# A minibinder against a DUF11 domain

The target was a DUF11 domain-containing protein from Pseudomonadota: MLGKPTVLITVASIYAATPAFAQSPAIQLNSDVELAQEILTEEGAQTQFVEPAKVVPGDKLRFTISYRNVGSDLVEDFVVTNPMPSAVMLAAEGAAEHEVSVDGGDSWGALADMMVTDAVSGEPRAAIAADVTHVRWLLAKVQPGEFGQVQYFAIVR

We began with this 64-residue minibinder: MIKKITKKEYKELIEESGSKDEPIIFTFEGKLYYIEEPTETGEKFDAYNLNNFNEPVEFELIED

The predicted pose of the binder on its target:
């Protein structure tokens, strides 16, 4: 029976991040990060993504997680999970493609549906992008030899 | 392998962050690194490569 969800822990803490050689032997993962630069063209401003040279608060980064099924069997319901470094906050781009957690990976969903406990008042409040602790993607089917990517965007705090 | 950064460069990173108690993200040798708890003292610090969170990378502070 193939297709059991594999919980790939891409690390709950920064120093425990799950690398490309995680314990899913059929799926290989690699990650990369790029800096968004605005360039002005005749058609207006366009965003170009480059190797980071220097980043400052307010800069936008694109995180790319690449996957490849190196096995001979279909993998179903594979979950890619990635922690948010605390120096960044999730940007709006790509929201339709991923679920988020605001509680360290215990619960998941769309950001607009989530609540957190306000640290000052102790009362519930709607979650905001700065509260996001993790993002994840469900890969419903990954064929043998299939390569793909998922991305999230974040703003440097 | 231990990476090396000058004390001047490190001080500039802290000043550019806008807060001494907040995490710092910076570029070193074309890769992004992340410091959770930056300090203004000491001879070394650990930072995480944002392209690979597997384990911290040690940086040594050297004289300018």
């Amino acid at each position: 029976m193939l297709g059991k969800p594999t919980v790939l822990i891409t690390v709950a803490s920064i120093y425990a991040a799950t690398p490309a050689f995680a314990q899913s032997p059929a799926i290989q993962l690699n990650s990369d990060v790029e800096l968004a630069q605005e360039i002005l063209t005749e058609e207006g401003a366009q965003t170009q993504f480059v190797e980071p040279a220097k980043v400052v608060p307010g800069d936008k980064l694109r995180f790319t997680i690449s996957y490849r099924n190196v096995g001979s069997d279909l993998v179903e319901d594979f979950v890619v999970t990635n922690p948010m470094p605390s120096a960044v906050m999730l940007a709006a781009e790509g929201a339709a493609e991923h679920e988020v957690s605001v509680d360290g990976g215990d619960s998941w969903g769309a950001l607009a549906d989530m609540m957190v406990t306000d640290a000052v008042s102790g009362e519930p409040r709607a979650a905001i992008a700065a509260d996001v602790t993790h993002v994840r993607w469900l890969l419903a089917k990954v064929q043998p030899g299939e390569f793909g990517q998922v991305q999230y965007f974040a703003i440097v705090r | 392998m231990i990476k090396k950064i000058t004390k001047k460069e490190y001080k500039e990173l802290i000043e550019e962050s806008g807060s001494k108690d907040e995490p710092i993200i910076f570029t070193f040798e074309g890769k992004l690194y992340y410091i959770e708890e930056p300090t203004e003292t000491g001879e070394k610090f650990d930072a995480y490569n944002l392209n690979n969170f597997n384990e911290p990378v040690e940086f040594e502070l050297i004289e300018d």

The site comprised target strand residues S31–V33, L35, L61, F63, P83, V88 and V156, with loop residues P52–V55, P57, M84–A87 and R157. Every structure and binding outcome here was predicted by computer, not measured. Each mutant was built from, and compared with, the best design so far, called the reference. All substitutions were in the binder.

## The binder's helix and sheet

The model could not place the starting design reliably, so its residues had no known partners. The first mutant combined E16K in the helix with T27R in strand 2. A loss was predicted, with no dependable complex to explain it.

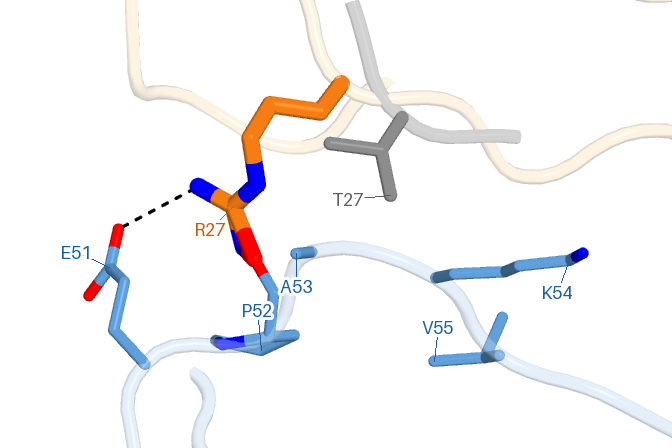
T27R near target P52, A53 and K54, with the old side chain gray, the new one orange and target residues blue. Here and below, any dashes link polar atoms that lie close in one sampled model; only those that persist from model to model count as bonds in the text.

Next came I25P in strand 2 and E36R in a loop. The calculation disfavored them, and placement remained uncertain. Proline lacks the backbone NH that strands use for pairing, which may have contributed.

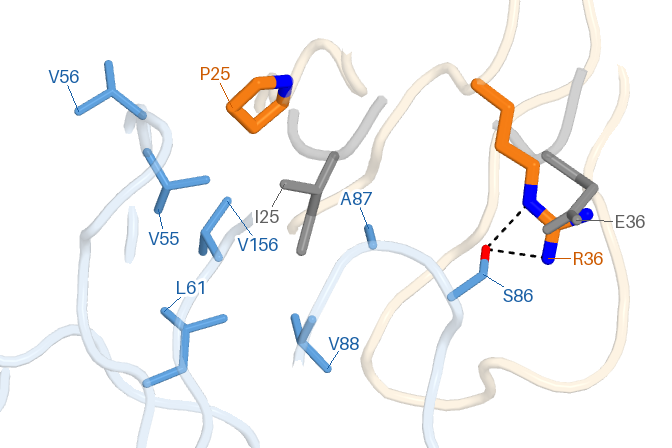
I25P and E36R with target V55, S86, A87 and V156.

Y48F removed a hydroxyl from strand 4, while E55K reversed a loop charge. They were predicted to be tolerated, but the binder still had no definite position.

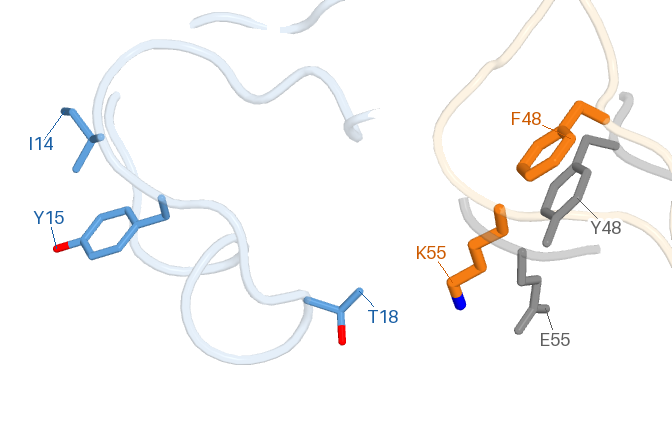
Y48F and E55K with target I14, Y15 and T18.

Y34K and Y48L replaced tyrosines in strands 3 and 4. Predicted binding hardly moved, and the interface stayed unresolved.

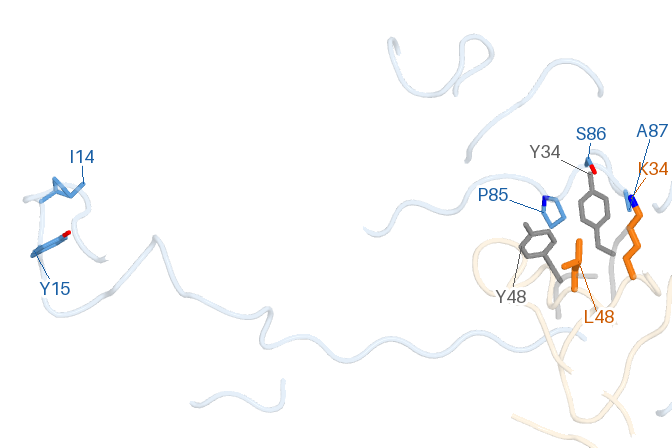
Y34K and Y48L with target I14, Y15, P85 and A87.

## The loop around binder position 51

N51V replaced a loop asparagine that had no established partner. It brought a large predicted gain and became the reference. The binder now docked convincingly, with its valine against target D32, V33 and F63. A compact, nonpolar side chain probably suited the greasy V33 and F63 surface better than an amide, which is costly to pull out of water.

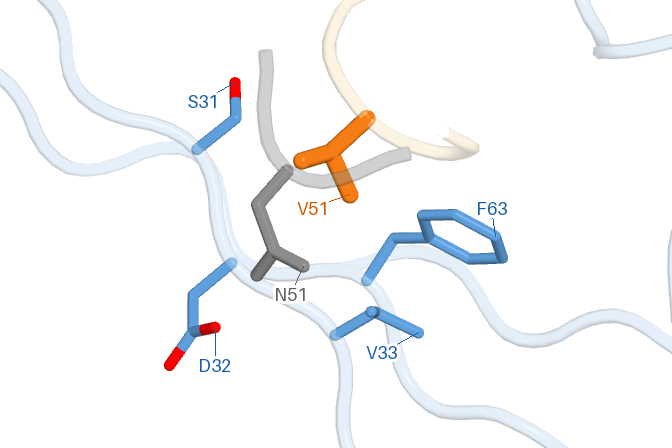
N51V with target S31, D32, V33 and F63.

E16K was then paired with F53Y. Binder E16 had formed a salt bridge with target K54, and binder F53 had rested on target P83, M84 and P85. The pair was predicted to weaken binding. The new lysine faced K54, positive against positive. The tyrosine hydrogen-bonded to the P83 backbone and kept P85 but lost M84, while binder V51 reached target S31. Charge repulsion was a plausible cause, though neither substitution was tested alone.

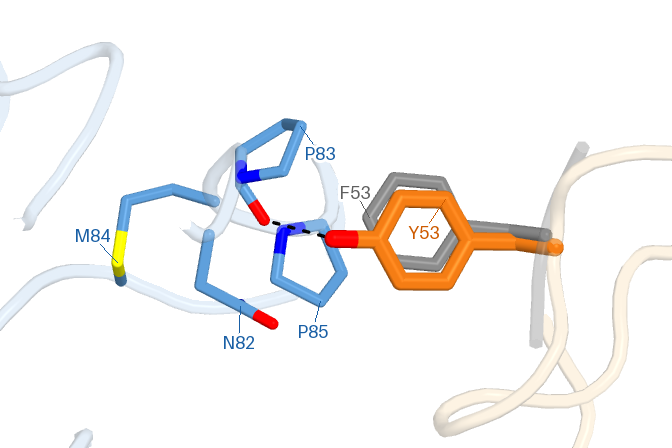
F53Y with target P83, M84 and P85.

Another mutant carried T27V and L50M. The threonine had touched target A53 and hydrogen-bonded to its backbone; the leucine had lain against target F63 and P85. The calculation favored this mutant, and both substitutions were kept. In a shifted pose, the valine gave up the hydrogen bond but met both P52 and A53, and the methionine added A87. Binder E22 also reached target R157, and binder V51 target S31. Wider nonpolar coverage may explain the gain, but the credit could not be divided.

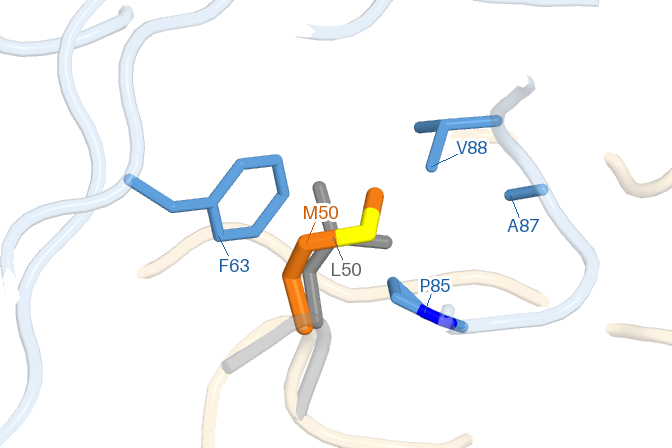
L50M with target F63, P85, A87 and V88, the old binder laid onto the new pose.

D21K changed a loop residue with no lasting target contact, while V51D changed the valine nestled among target S31, D32, V33 and F63. They were predicted to be severely damaging, and the complex lost its defined arrangement. The likelier culprit was the new aspartate, a negative charge beside target D32 and a nonpolar patch.

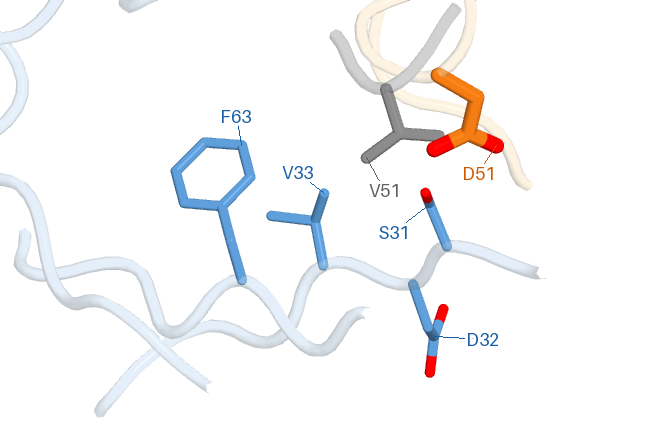
V51D with target S31, D32, V33 and F63.

## Binder strand 3 and its surroundings

D21N neutralized that same uninvolved aspartate, and L32F enlarged a strand 3 residue touching target V33, P52, V55 and L61. Together they were predicted to strengthen binding greatly, and became the reference. The asparagine stayed unengaged, and the phenylalanine kept the leucine's partners. The pose shifted, bringing binder P23 to target S86 and binder M50 to target V33. The ring may have filled its hydrophobic hollow more fully, although an indirect effect of D21N remained possible.

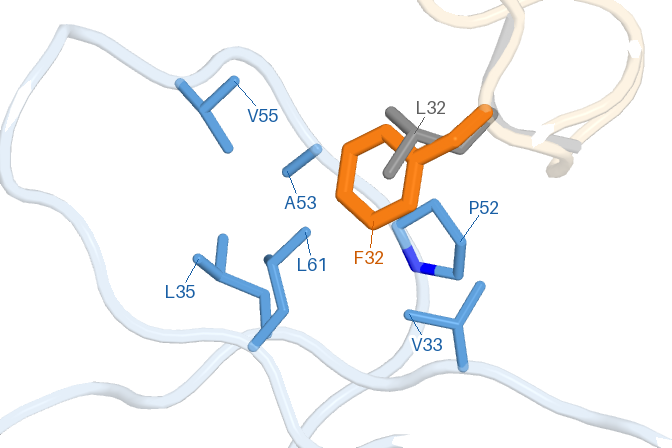
L32F with target V33, P52, V55 and L61.

P23F and K31H followed. The loop proline had sat on target S86 and A87, while the lysine only grazed target P52. This mutant was disfavored by the calculation. The histidine stayed peripheral, and the phenylalanine added target R157, but binder E22 lost R157 and binder M50 lost A87. The bulky ring perhaps displaced existing contacts.

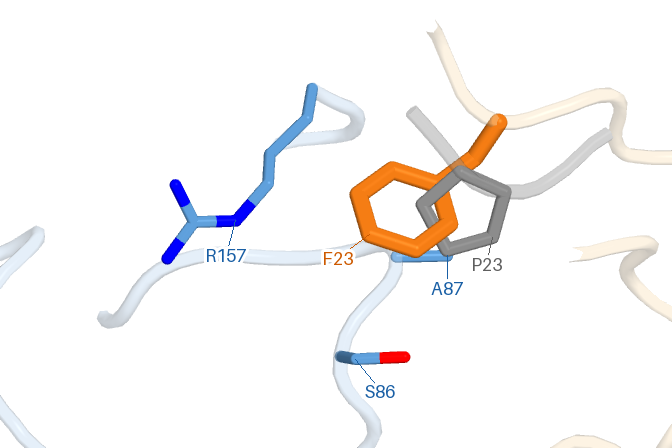
P23F with target S86, A87 and R157.

K31Y and F32Y put tyrosines in place of that peripheral lysine and the ring among target V33, P52, V55 and L61. A large loss was predicted, and no trustworthy complex remained. A hydroxyl forced into the nonpolar hollow could explain this, though K31Y may have shared responsibility.

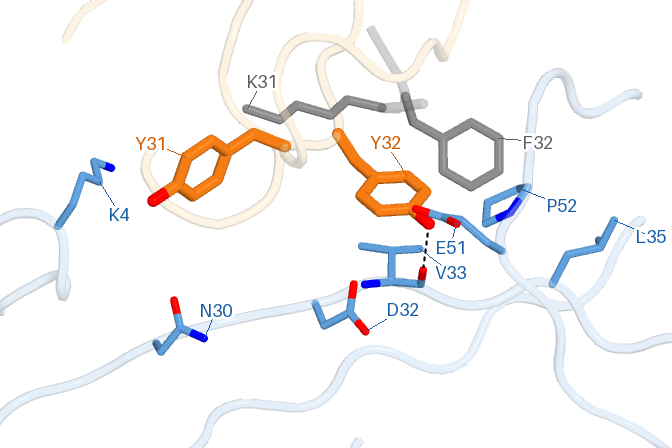
K31Y and F32Y with target V33, L35 and P52.

## Binder positions 50 to 53 and their partners

E16R and M50L altered the salt-bridge partner of target K54 and the methionine now spanning target V33, F63, P85, A87 and V88. They were predicted to be damaging. The arginine hydrogen-bonded to the target V55 backbone instead of pairing with K54, and the leucine retained only F63 and P85. Binder E22 lost target R157, and binder V51 target S31. Both the missing charge pair and leucine's shorter reach probably mattered.

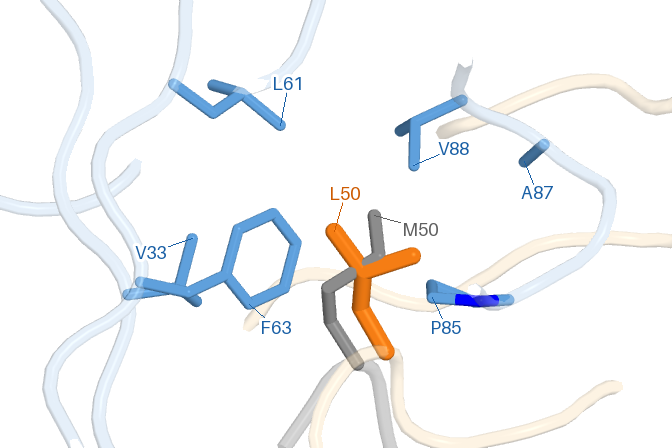
M50L with target V33, F63, P85, A87 and V88.

V51N and F53N placed amides where the valine had met target S31, D32, V33 and F63, and the ring target P83–P85. The result was a predicted loss. The pose moved: binder N51 hydrogen-bonded to target D32 and the V33 backbone, still touching V33, while binder N53 went to target P19, F21 and the S31 backbone. Binder M50 lost target V33 and A87, and binder E22 lost R157. New hydrogen bonds apparently did not repay the lost nonpolar contact.

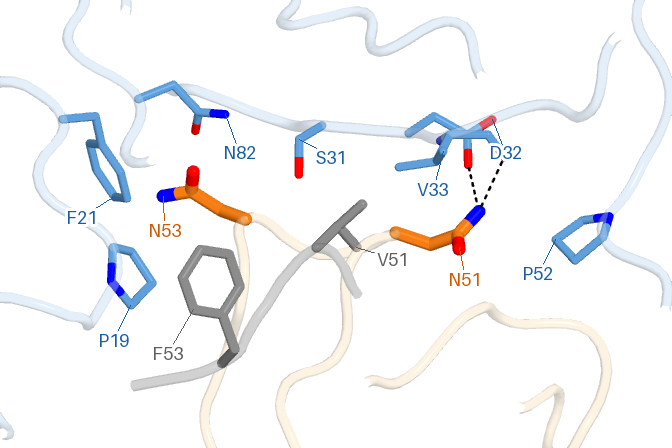
V51N and F53N with target P19, F21, S31, D32 and V33.

Y34L shrank a tyrosine lying on target P85 and A87, while V51E replaced the valine beside target V33 and F63. The calculation disfavored the combination. The leucine held only P85, and the glutamate only S31 and the like-charged D32. Binder E22, P23 and M50 each lost a partner too. Reduced coverage and repulsion were both reasonable explanations.

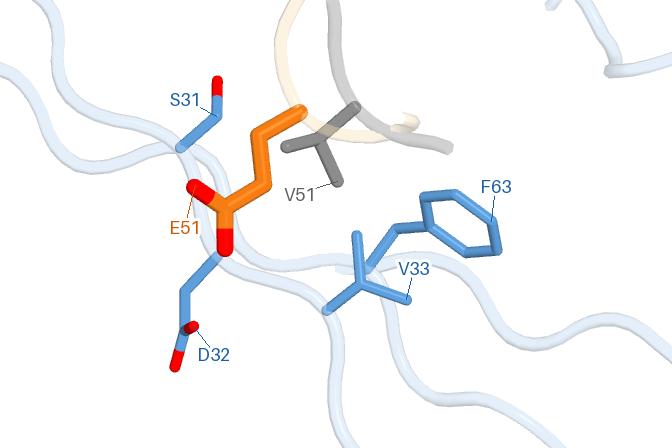
V51E with target S31, D32, V33 and F63.

F32L and V51G trimmed the side chains flanking target V33. They were predicted to weaken binding sharply, and the binder could no longer be placed reliably. Earlier references had docked with leucine at 32, so suspicion fell mainly on glycine, which offers no side chain and loosens a loop.

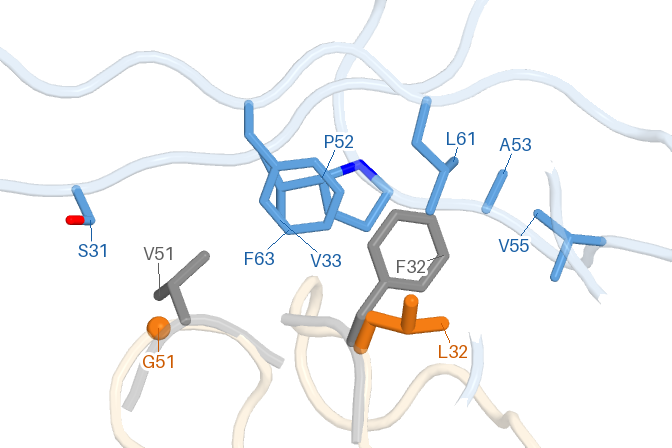
F32L and V51G with target V33, P52, L61 and F63, the mutant laid onto the reference pose.

S19E changed a loop serine with no persistent partner, alongside V51N at the valine touching target S31–V33 and F63. A loss was predicted. The glutamate found no steady contact, and the asparagine merely brushed S31–V33. Binder F32 gained target L35, but binder M50 lost V33 and P85, and binder E22 lost R157. This again suggested that position 51 needed a nonpolar side chain.

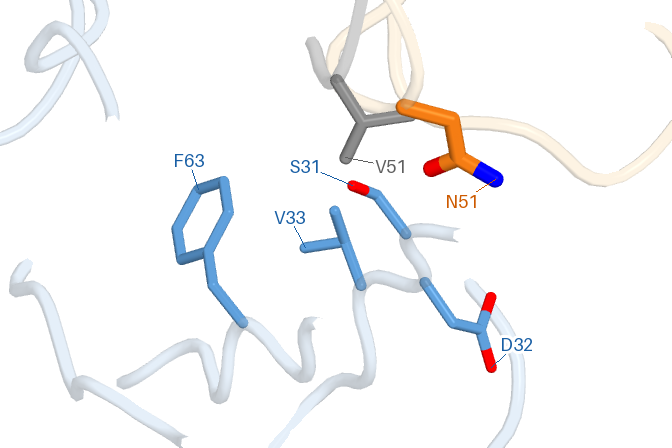
V51N with target S31, D32, V33 and F63.

## The edge at target S86 and A87

P23I alone replaced the proline resting on target S86 and A87. It was predicted to be damaging. Isoleucine kept both partners, but binder E22 lost target R157, as it had in the P23F mutant. Proline's rigidity may have held this loop in shape, although that contact also vanished in mutants that kept the proline.

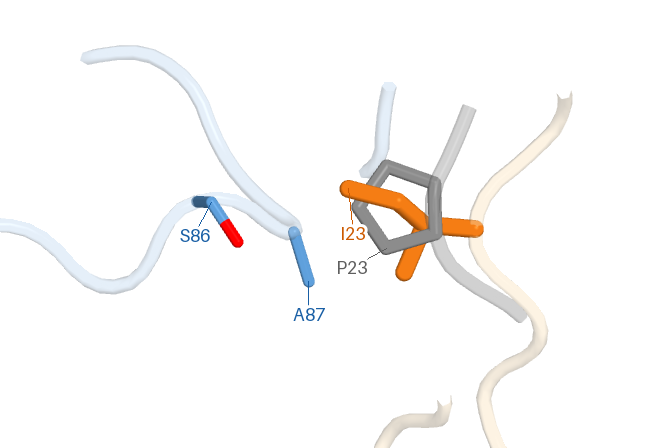
P23I with target S86 and A87.

## What the target asked of a binder

The best design carried D21N, T27V, L32F, L50M and N51V, and was predicted to bind far better than the start, through a confidently modelled interface: MIKKITKKEYKELIEESGSKNEPIIFVFEGKFYYIEEPTETGEKFDAYNMVNFNEPVEFELIED

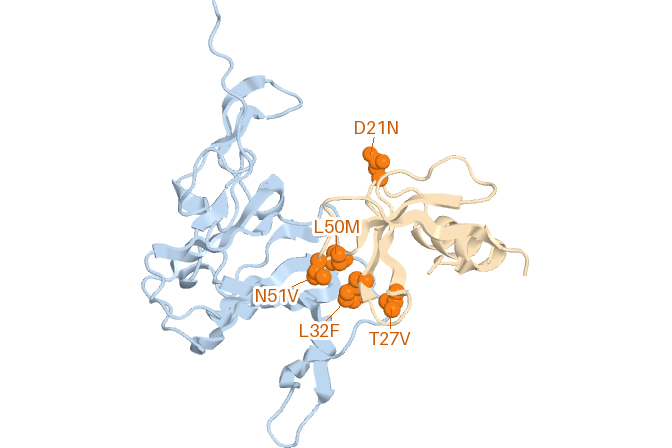
The whole final complex, target pale blue and binder pale orange, with side chains that differ from the start as orange spheres.

The predictions favored a nonpolar core around target V33, L61 and F63: valine at binder position 51, phenylalanine at 32 and a long, flexible methionine at 50. Only the valine's benefit was isolated. Around them, binder V27 covered target P52 and A53, and binder I25 met target V55, A87 and V156. The binder's Y34 and F53 rings flanked target P85.

At the rim, the favored design kept an acid at binder position 16 facing target K54 and proline at 23, with binder E22 against target R157 and binder E36 hydrogen-bonded to target S86.

The predictions, mostly from paired substitutions, argued against acids, asparagine or glycine at binder position 51, tyrosine at 32 or 53, positive charge at 16, bulkier residues at 23, and shorter side chains at 34, 50 or 53.